Side-chain substitutions in an antibody against Cas2

The target was the CRISPR-associated endonuclease Cas2 from Burkholderiales.

Target sequence: MALYFLSYDVRKANNYEELYSELEKFKAVNVLESVWSFERNHTTAAELREHFKRFVKPNDGMLVIKATEWASQSLDGKPPTPASWA

Starting antibody Fv, numbered sequentially along each chain: VH: QVQLQESGPGLVKPSETLSLTCTVSGGSLRSAYLSWIRQPPGKGLEWIGYIFLRGNTNYNPSLKSRVTISVDTAKNQFSLNLNSVTAADTAVYYCARDSNSYDDSGSRYVREVVWGQGTPVTVSS VL: DIVMTQSPLSLPVTPGEPASMSCRSSQSDDDPDLSDLLDWYLQKPGQSPQLLIYLVSDRASGVSDRFSGSGSGTNFTLKISRVEAEDVGVYYCMQQYKGTYTFGPGTKVDIK

Predicted structure:
């Protein structure tokens, strides 16, 4: 399991219900307003970005990060901690 | 622990606007789906819609033309307005908060859905 | 628009015995956007609904392992391995599809 963060940047008024539904299937947590986190095996940040781009507008910004470390203040929800990080 | 409480008038005249408020205690409005659901007497549940903080709304297509859901972050409340009501809008109205997080260890996914107790609304002359 | 159906609408049960109910979506089996965002709720008499199962088969926190969900596509099943008196109430499935939520009509579970 690897830890990923997905961030998107709204550039026009939009409707993100399909993005949120897809993230729920990943058991993703909305850690900050436009930042989500989840665990996934056997993939890459590039593959995940390619998967999720279908659920946003072409002009929206999107960034997917594979994390090795993180720190926070005042999250809205707690991200997963991969078992391999023990 | 998160608790939700609906408030508003129990009786509304036909053609008027039904306005309800849900007060959330013990939890944030941030990063949670804030929903309204109704149940006509003796019938099943009907989803009305949700708001996700930042004004992202989605409504039941059959009600969409009459529904507005909004938030008041200062009061930790969200609200339902249903316009042009008829007797068919008589129901118990529920608010709900749907959130997710991992636990402190980061190993267990927790989906938490909390409902208010429901508030009966009658549409009658 | 999705229509959900549930069967049976009324399910008399005997404590100690297994019980099973089904939920079916009108969504096409071959829809590439079909999702497994299928939840089960229980509304006990005089109470608000409570989440039992989400993502077809995942139990909500505090829900007995006597409850199990299964299914895929348009057909879903909720099973109770051994019915208890506290299981009485109406069981609703709910499917999310493209951001809209649709409840089934409910299966009313009563003791015989």
């Amino acid at each position: 399991m690897a830890l990923y963060f997905l961030s998107y940047d709204v550039r026009k008024a939009n409707n993100y219900e399909e993005l949120y539904s897809e993230l729920e299937k990943f058991k993703a947590v909305n850690v900050l307003e436009s930042v989500w986190s989840f665990e996934r095996n056997h993939t890459t940040a590039a593959e995940l970005r390619e998967h999720f781009k279908r659920f946003v507008k072409p002009n929206d910004g999107m960034l997917v990060i594979k994390a090795t470390e993180w720190a926070s203040q005042s999250l809205d929800g707690k991200p997963p901690t991969p078992a391999s990080w023990a | 622990q998160v608790q939700l409480q609906e408030s508003g008038p129990g009786l509304v005249k036909p053609s008027e606007t039904l306005s309800l408020t849900c007060t959330v205690s013990g939890g944030s409005l941030r990063s949670a789906y804030l929903s309204w659901i109704r149940q006509p007497p003796g019938k099943g549940l009907e989803w009305i819609g949700y708001i996700f903080l930042r004004g992202n709304t989605n409504y039941n297509p059959s009600l969409k033309s009459r529904v507005t859901i909004s938030v008041d972050t200062a009061k930790n409340q969200f609200s339902l307005n249903l316009n042009s009501v008829t007797a068919a809008d008589t129901a118990v109205y529920y608010c709900a908060r749907d959130s997710n997080s991992y636990d402190d260890s980061g190993s267990r996914y927790v989906r938490e859905v909390v409902w208010g107790q429901g508030t009966p609304v009658t549409v009658s002359s | 628009d999705i229509v959900m159906t549930q069967s049976p609408l009324s399910l008399p049960v005997t404590p100690g015995e297994p019980a099973s109910m089904s939920c079916r979506s009108s969504q096409s089996d071959d829809d590439p956007d079909l999702s497994d965002l299928l939840d089960w709720y229980l509304q006990k008499p005089g109470q608000s609904p409570q989440l039992l199962i989400y993502l077809v088969s995942d139990r909500a926190s505090g829900v007995s392992d006597r409850f199990s969900g299964s299914g895929s596509g348009t057909n879903f099943t909720l099973k109770i391995s051994r019915v208890e008196a506290e299981d009485v109430g109406v069981y609703y499935c709910m499917q999310q599809y493209k951001g809209t939520y649709t409840f089934g009509p409910g299966t009313k579970v009563d003791i015989k």

All structures and binding outcomes here were predicted from modeled complexes, and none was measured.

The first candidate carried light-chain L37I and was predicted to bind about as strongly as the starting design. In CDR-L1, isoleucine lay against the target's helical S21, E24 and K25 just as leucine had, suggesting that either shape fitted. Leucine stayed.

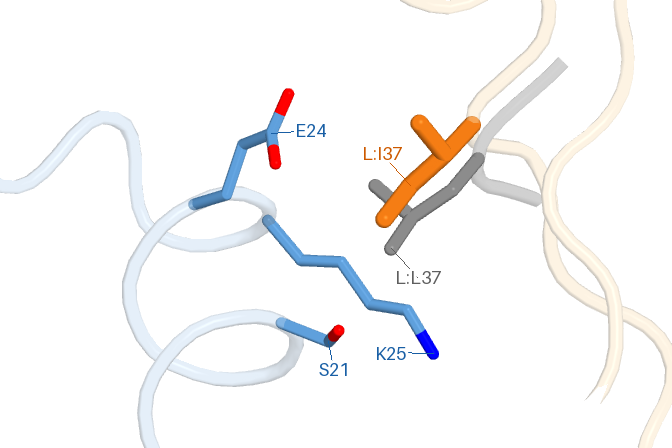
Light-chain L37I beside target S21, E24 and K25, with the old side chain gray, the new one orange and target residues blue. Only one of the repeated predictions is pictured each time, with dashes for its possible hydrogen bonds; the discussion ignores those that don't recur across predictions.

Two heavy-chain substitutions were made next, R30L and Y102F, and the predicted outcome was a large decline. In CDR-H1, leucine still touched target D76 but lacked arginine's salt bridge. In CDR-H3, phenylalanine kept the packing against target V29, P79 and P80 but had no hydroxyl to bond with the K27 backbone. Either loss could have mattered, and both substitutions were dropped.

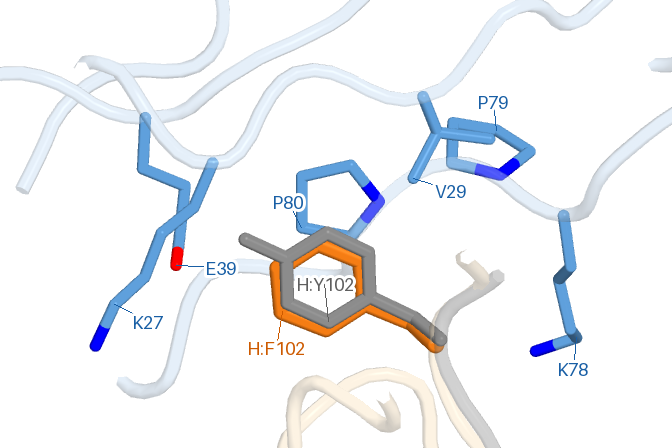
Heavy-chain Y102F with target K27, V29, E39, K78, P79 and P80.

The heavy-chain Y33W and Y109F variant was expected to bind better. Tyrosine 33 in CDR-H1 had only grazed target Y20, whereas the larger tryptophan rested against both Y20 and W36. Phenylalanine in CDR-H3 preserved the contacts with target K27 and V29. Added aromatic packing was a plausible explanation, though neither substitution was tested alone. Heavy-chain Y102 lost its bond to the K27 backbone, so that bond appeared dispensable here. This became the working design.

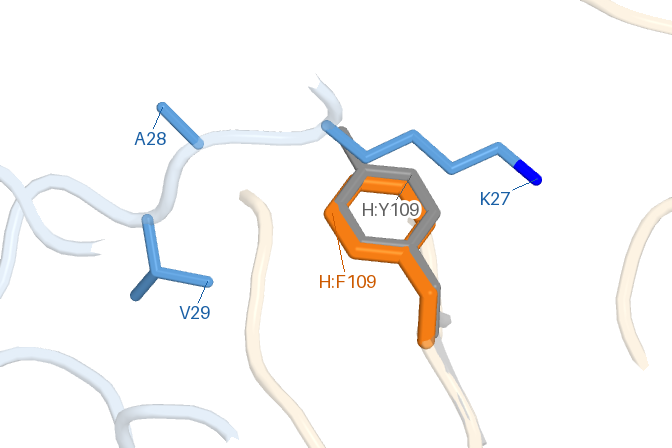
Heavy-chain Y109F with target K27, A28 and V29.

A candidate with heavy-chain G106T and light-chain Q96S was predicted to bind more weakly than the working design. Glycine's backbone hydrogen bond with target T81 disappeared, and neighboring CDR-H3 residues lost their bonds to the K78 backbone. In CDR-L3, serine seemed too short to replace glutamine's hydrogen bonds to target S21 and E24. Neither substitution was kept.

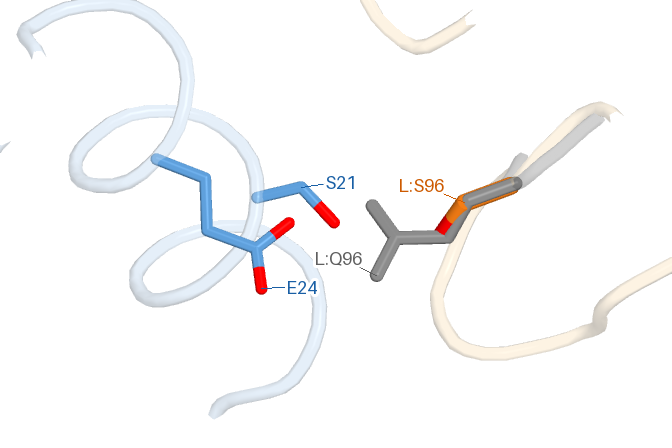
Light-chain Q96S with target S21 and E24.

Light-chain D33G brought essentially no change in predicted binding. A backbone hydrogen bond from this CDR-L1 position to target K25 vanished, apparently at little cost. The working design stood.

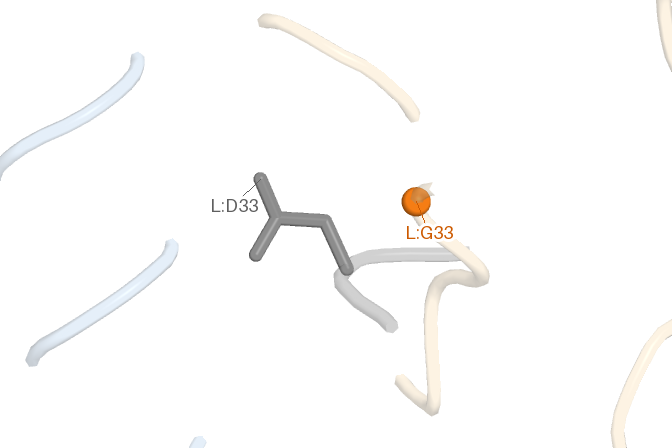
Light-chain D33G, with the old binder laid onto the new pose and no target residue near enough to be drawn.

The light-chain Y101R variant was expected to be better able to bind. Tyrosine in CDR-L3 had made no lasting contact, while the long, positive arginine formed a salt bridge with target E24. Elsewhere, light-chain D29 paired with target K25, although light-chain K98 lost its bridge to E18 and light-chain D31 approached the like-charged E22. Complementing E24 probably drove the gain, and the substitution joined the working design.

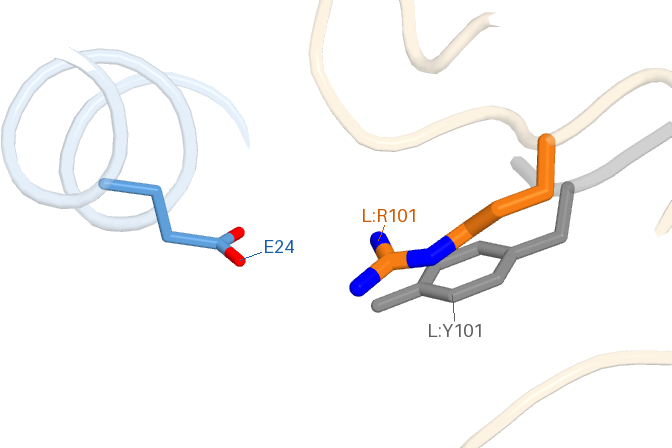
Light-chain Y101R with target E24.

Heavy-chain N100T and S101F were evaluated together, and predicted binding was weaker. Position 100 in CDR-H3 remained only marginally in contact. Serine 101 had hydrogen-bonded to the backbone of target K78, while phenylalanine merely brushed V29 and K78. A bulky ring seemed a poor replacement for a small polar group, and the pair was discarded.

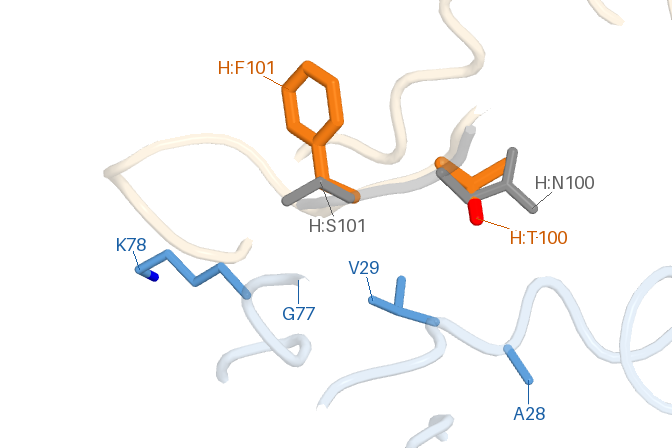
Heavy-chain S101F and N100T with target A28, V29, G77 and K78.

Heavy-chain N100S was then combined with heavy-chain G106M, giving a decline in modeled binding. Serine, like asparagine, scarcely reached target A28 and V29. Methionine lost glycine's backbone bond with target T81, and heavy-chain Y102 bonded to T81 but left V29. The same shift had accompanied G106T, suggesting that a side chain at 106 reshaped the loop. Neither substitution was retained.

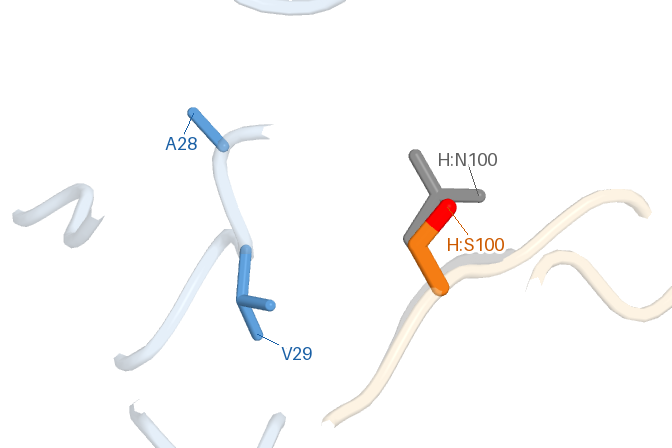
Heavy-chain N100S with target A28 and V29.

The heavy-chain S101G variant was expected to bind less well. Removing the hydroxyl removed its bond to the target K78 backbone, and heavy-chain D104 traded its salt bridge with K78 for a backbone hydrogen bond. Since this substitution came alone, it suggested that smallness was not enough and that serine's hydrogen bond helped position CDR-H3. Serine stayed.

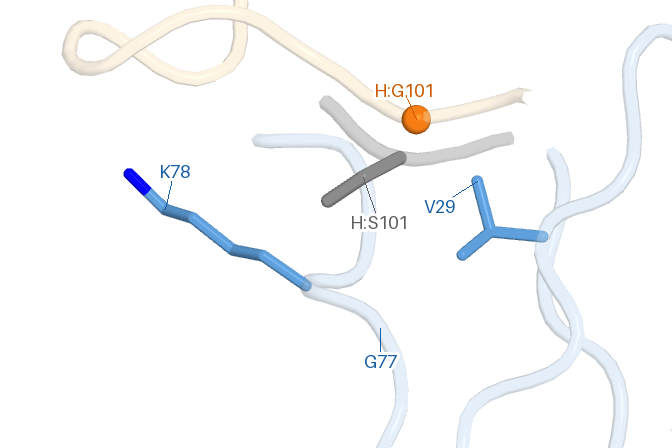
Heavy-chain S101G with target V29, G77 and K78.

A candidate with heavy-chain L53N and light-chain S35A was predicted to bind more strongly. Leucine in CDR-H2 had simply leaned against target E33. Asparagine kept that contact and added hydrogen bonds to target N30 and the E33 backbone, which suited an amide. In CDR-L1, serine had hardly reached target K25, whereas alanine settled against it and formed a backbone-to-backbone bond. Light-chain D58 lost its salt bridge with target K27. Either substitution could have supplied the gain, and both entered the working design.

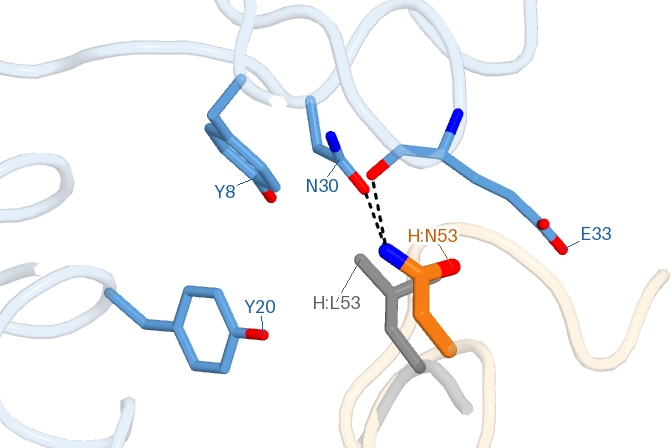
Heavy-chain L53N with target Y8, Y20, N30 and E33.

With heavy-chain Y102I and D104L, the predicted outcome was a steep decline. Isoleucine still touched target V29 and P80 but lost P79 and the hydrogen bonds to the K27 and K78 backbones. Leucine, being uncharged, could not replace aspartate's salt bridge with K78. CDR-H3 appeared to have lost much of its hold on this target loop, and the pair was rejected.

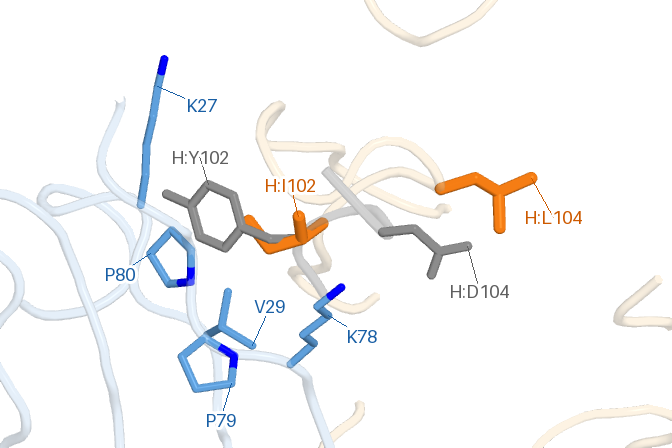
Heavy-chain Y102I and D104L with target K27, V29, K78, P79 and P80.

The variant with heavy-chain T57K and light-chain Q96A was expected to be less able to bind. Threonine in CDR-H2 had hydrogen-bonded to target N14, while lysine only skimmed N15. Alanine offered no polar group to replace glutamine's bonds to target S21 and E24. Both substitutions removed hydrogen bonds, so neither could be singled out, and neither was kept.

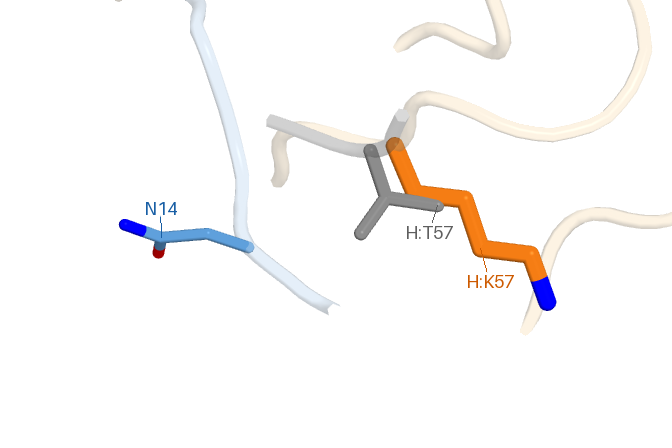
Heavy-chain T57K with target N14.

Heavy-chain G106V with light-chain L37V was predicted to bind far more weakly. Valine at 106 lost the backbone bond with target T81, and heavy-chain Y102 again came away from V29. Valine at 37, shorter than leucine or the tolerated isoleucine, hardly reached target E24 and K25. A disturbed loop and thinner packing may both have contributed. The working design was unchanged.

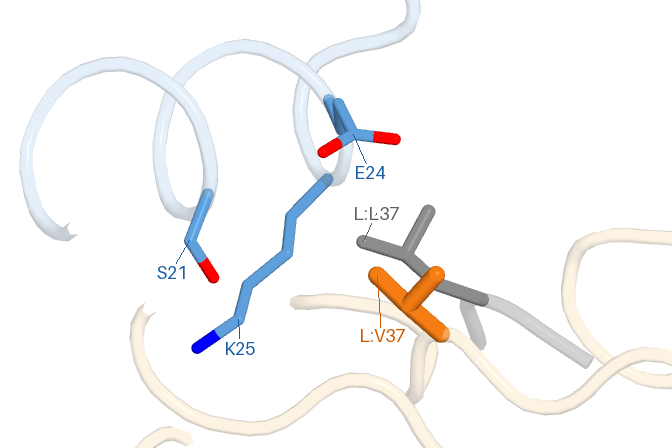
Light-chain L37V with target S21, E24 and K25.

Heavy-chain Y102L, made alone, produced a large decline in predicted binding. Leucine touched only target K78, giving up tyrosine's packing against V29, P79 and P80 and its hydrogen bonds. Heavy-chain S101 and D104 also lost their interactions with K78. The tyrosine therefore seemed to anchor its neighbors as well as itself, and it was retained.

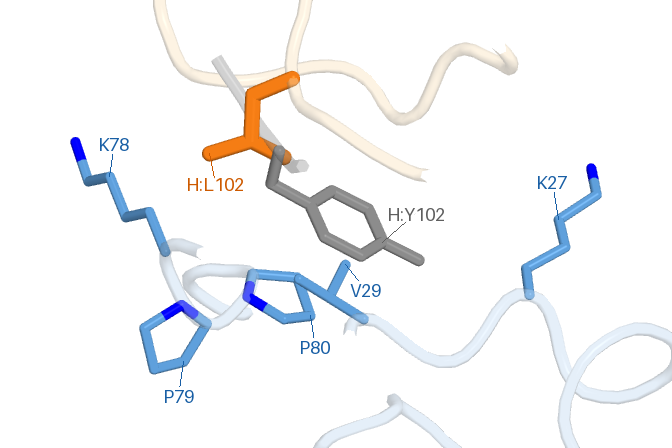
Heavy-chain Y102L with target K27, V29, K78, P79 and P80.

The heavy-chain R54N variant was expected to bind about as well as the working design. Asparagine in CDR-H2 lost arginine's salt bridge with target E33 and made only glancing contact, so that bridge apparently contributed little. The substitution was not adopted.

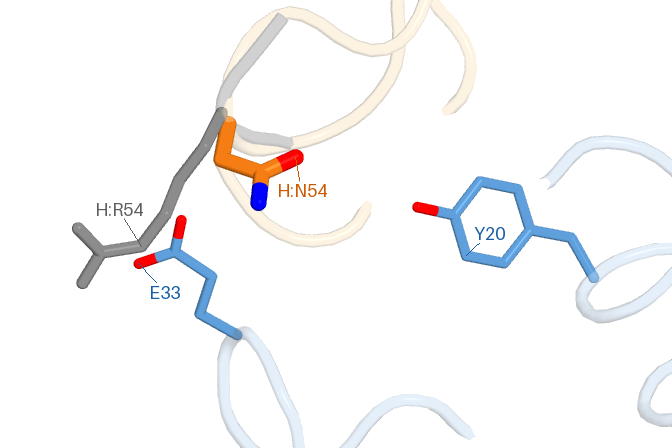
Heavy-chain R54N with target Y20 and E33.

The best design overall carried heavy-chain Y33W, L53N and Y109F with light-chain S35A and Y101R. It was predicted to bind far better than the starting design, and its interface was modeled with confidence.

Final sequence: VH: QVQLQESGPGLVKPSETLSLTCTVSGGSLRSAWLSWIRQPPGKGLEWIGYIFNRGNTNYNPSLKSRVTISVDTAKNQFSLNLNSVTAADTAVYYCARDSNSYDDSGSRFVREVVWGQGTPVTVSS VL: DIVMTQSPLSLPVTPGEPASMSCRSSQSDDDPDLADLLDWYLQKPGQSPQLLIYLVSDRASGVSDRFSGSGSGTNFTLKISRVEAEDVGVYYCMQQYKGTRTFGPGTKVDIK

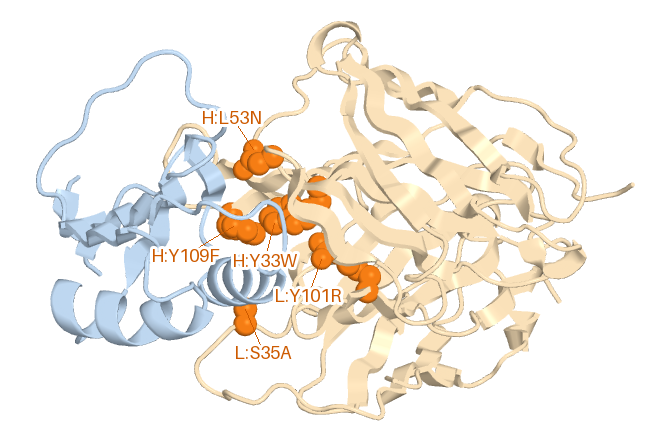
The final complex, with the target pale blue, the binder pale orange and side chains that differ from the start as orange spheres.

The predictions favored a CDR-H3 fitted closely to target V29 and the loop from K78 to T81. Single substitutions supported tyrosine at heavy-chain 102 and serine at 101. Paired substitutions pointed less firmly to glycine at 106, aspartate at 104, threonine at 57 and arginine at 30, opposite target D76. Favored designs also placed heavy-chain W33 against target W36, heavy-chain N53 beside N30 and E33, and heavy-chain F109 against K27 and V29.

Along the target helix, the predictions favored a positive side chain at light-chain 101 facing E24. They were also consistent with glutamine at light-chain 96, alanine at 35, and leucine or isoleucine at 37. Light-chain 33 and heavy-chain 54 tolerated the substitutions tried. The changes to avoid were replacing heavy-chain Y102, especially with an aliphatic residue, removing the hydroxyl of heavy-chain S101 and, more tentatively, adding a side chain at heavy-chain 106 or shortening light-chain Q96.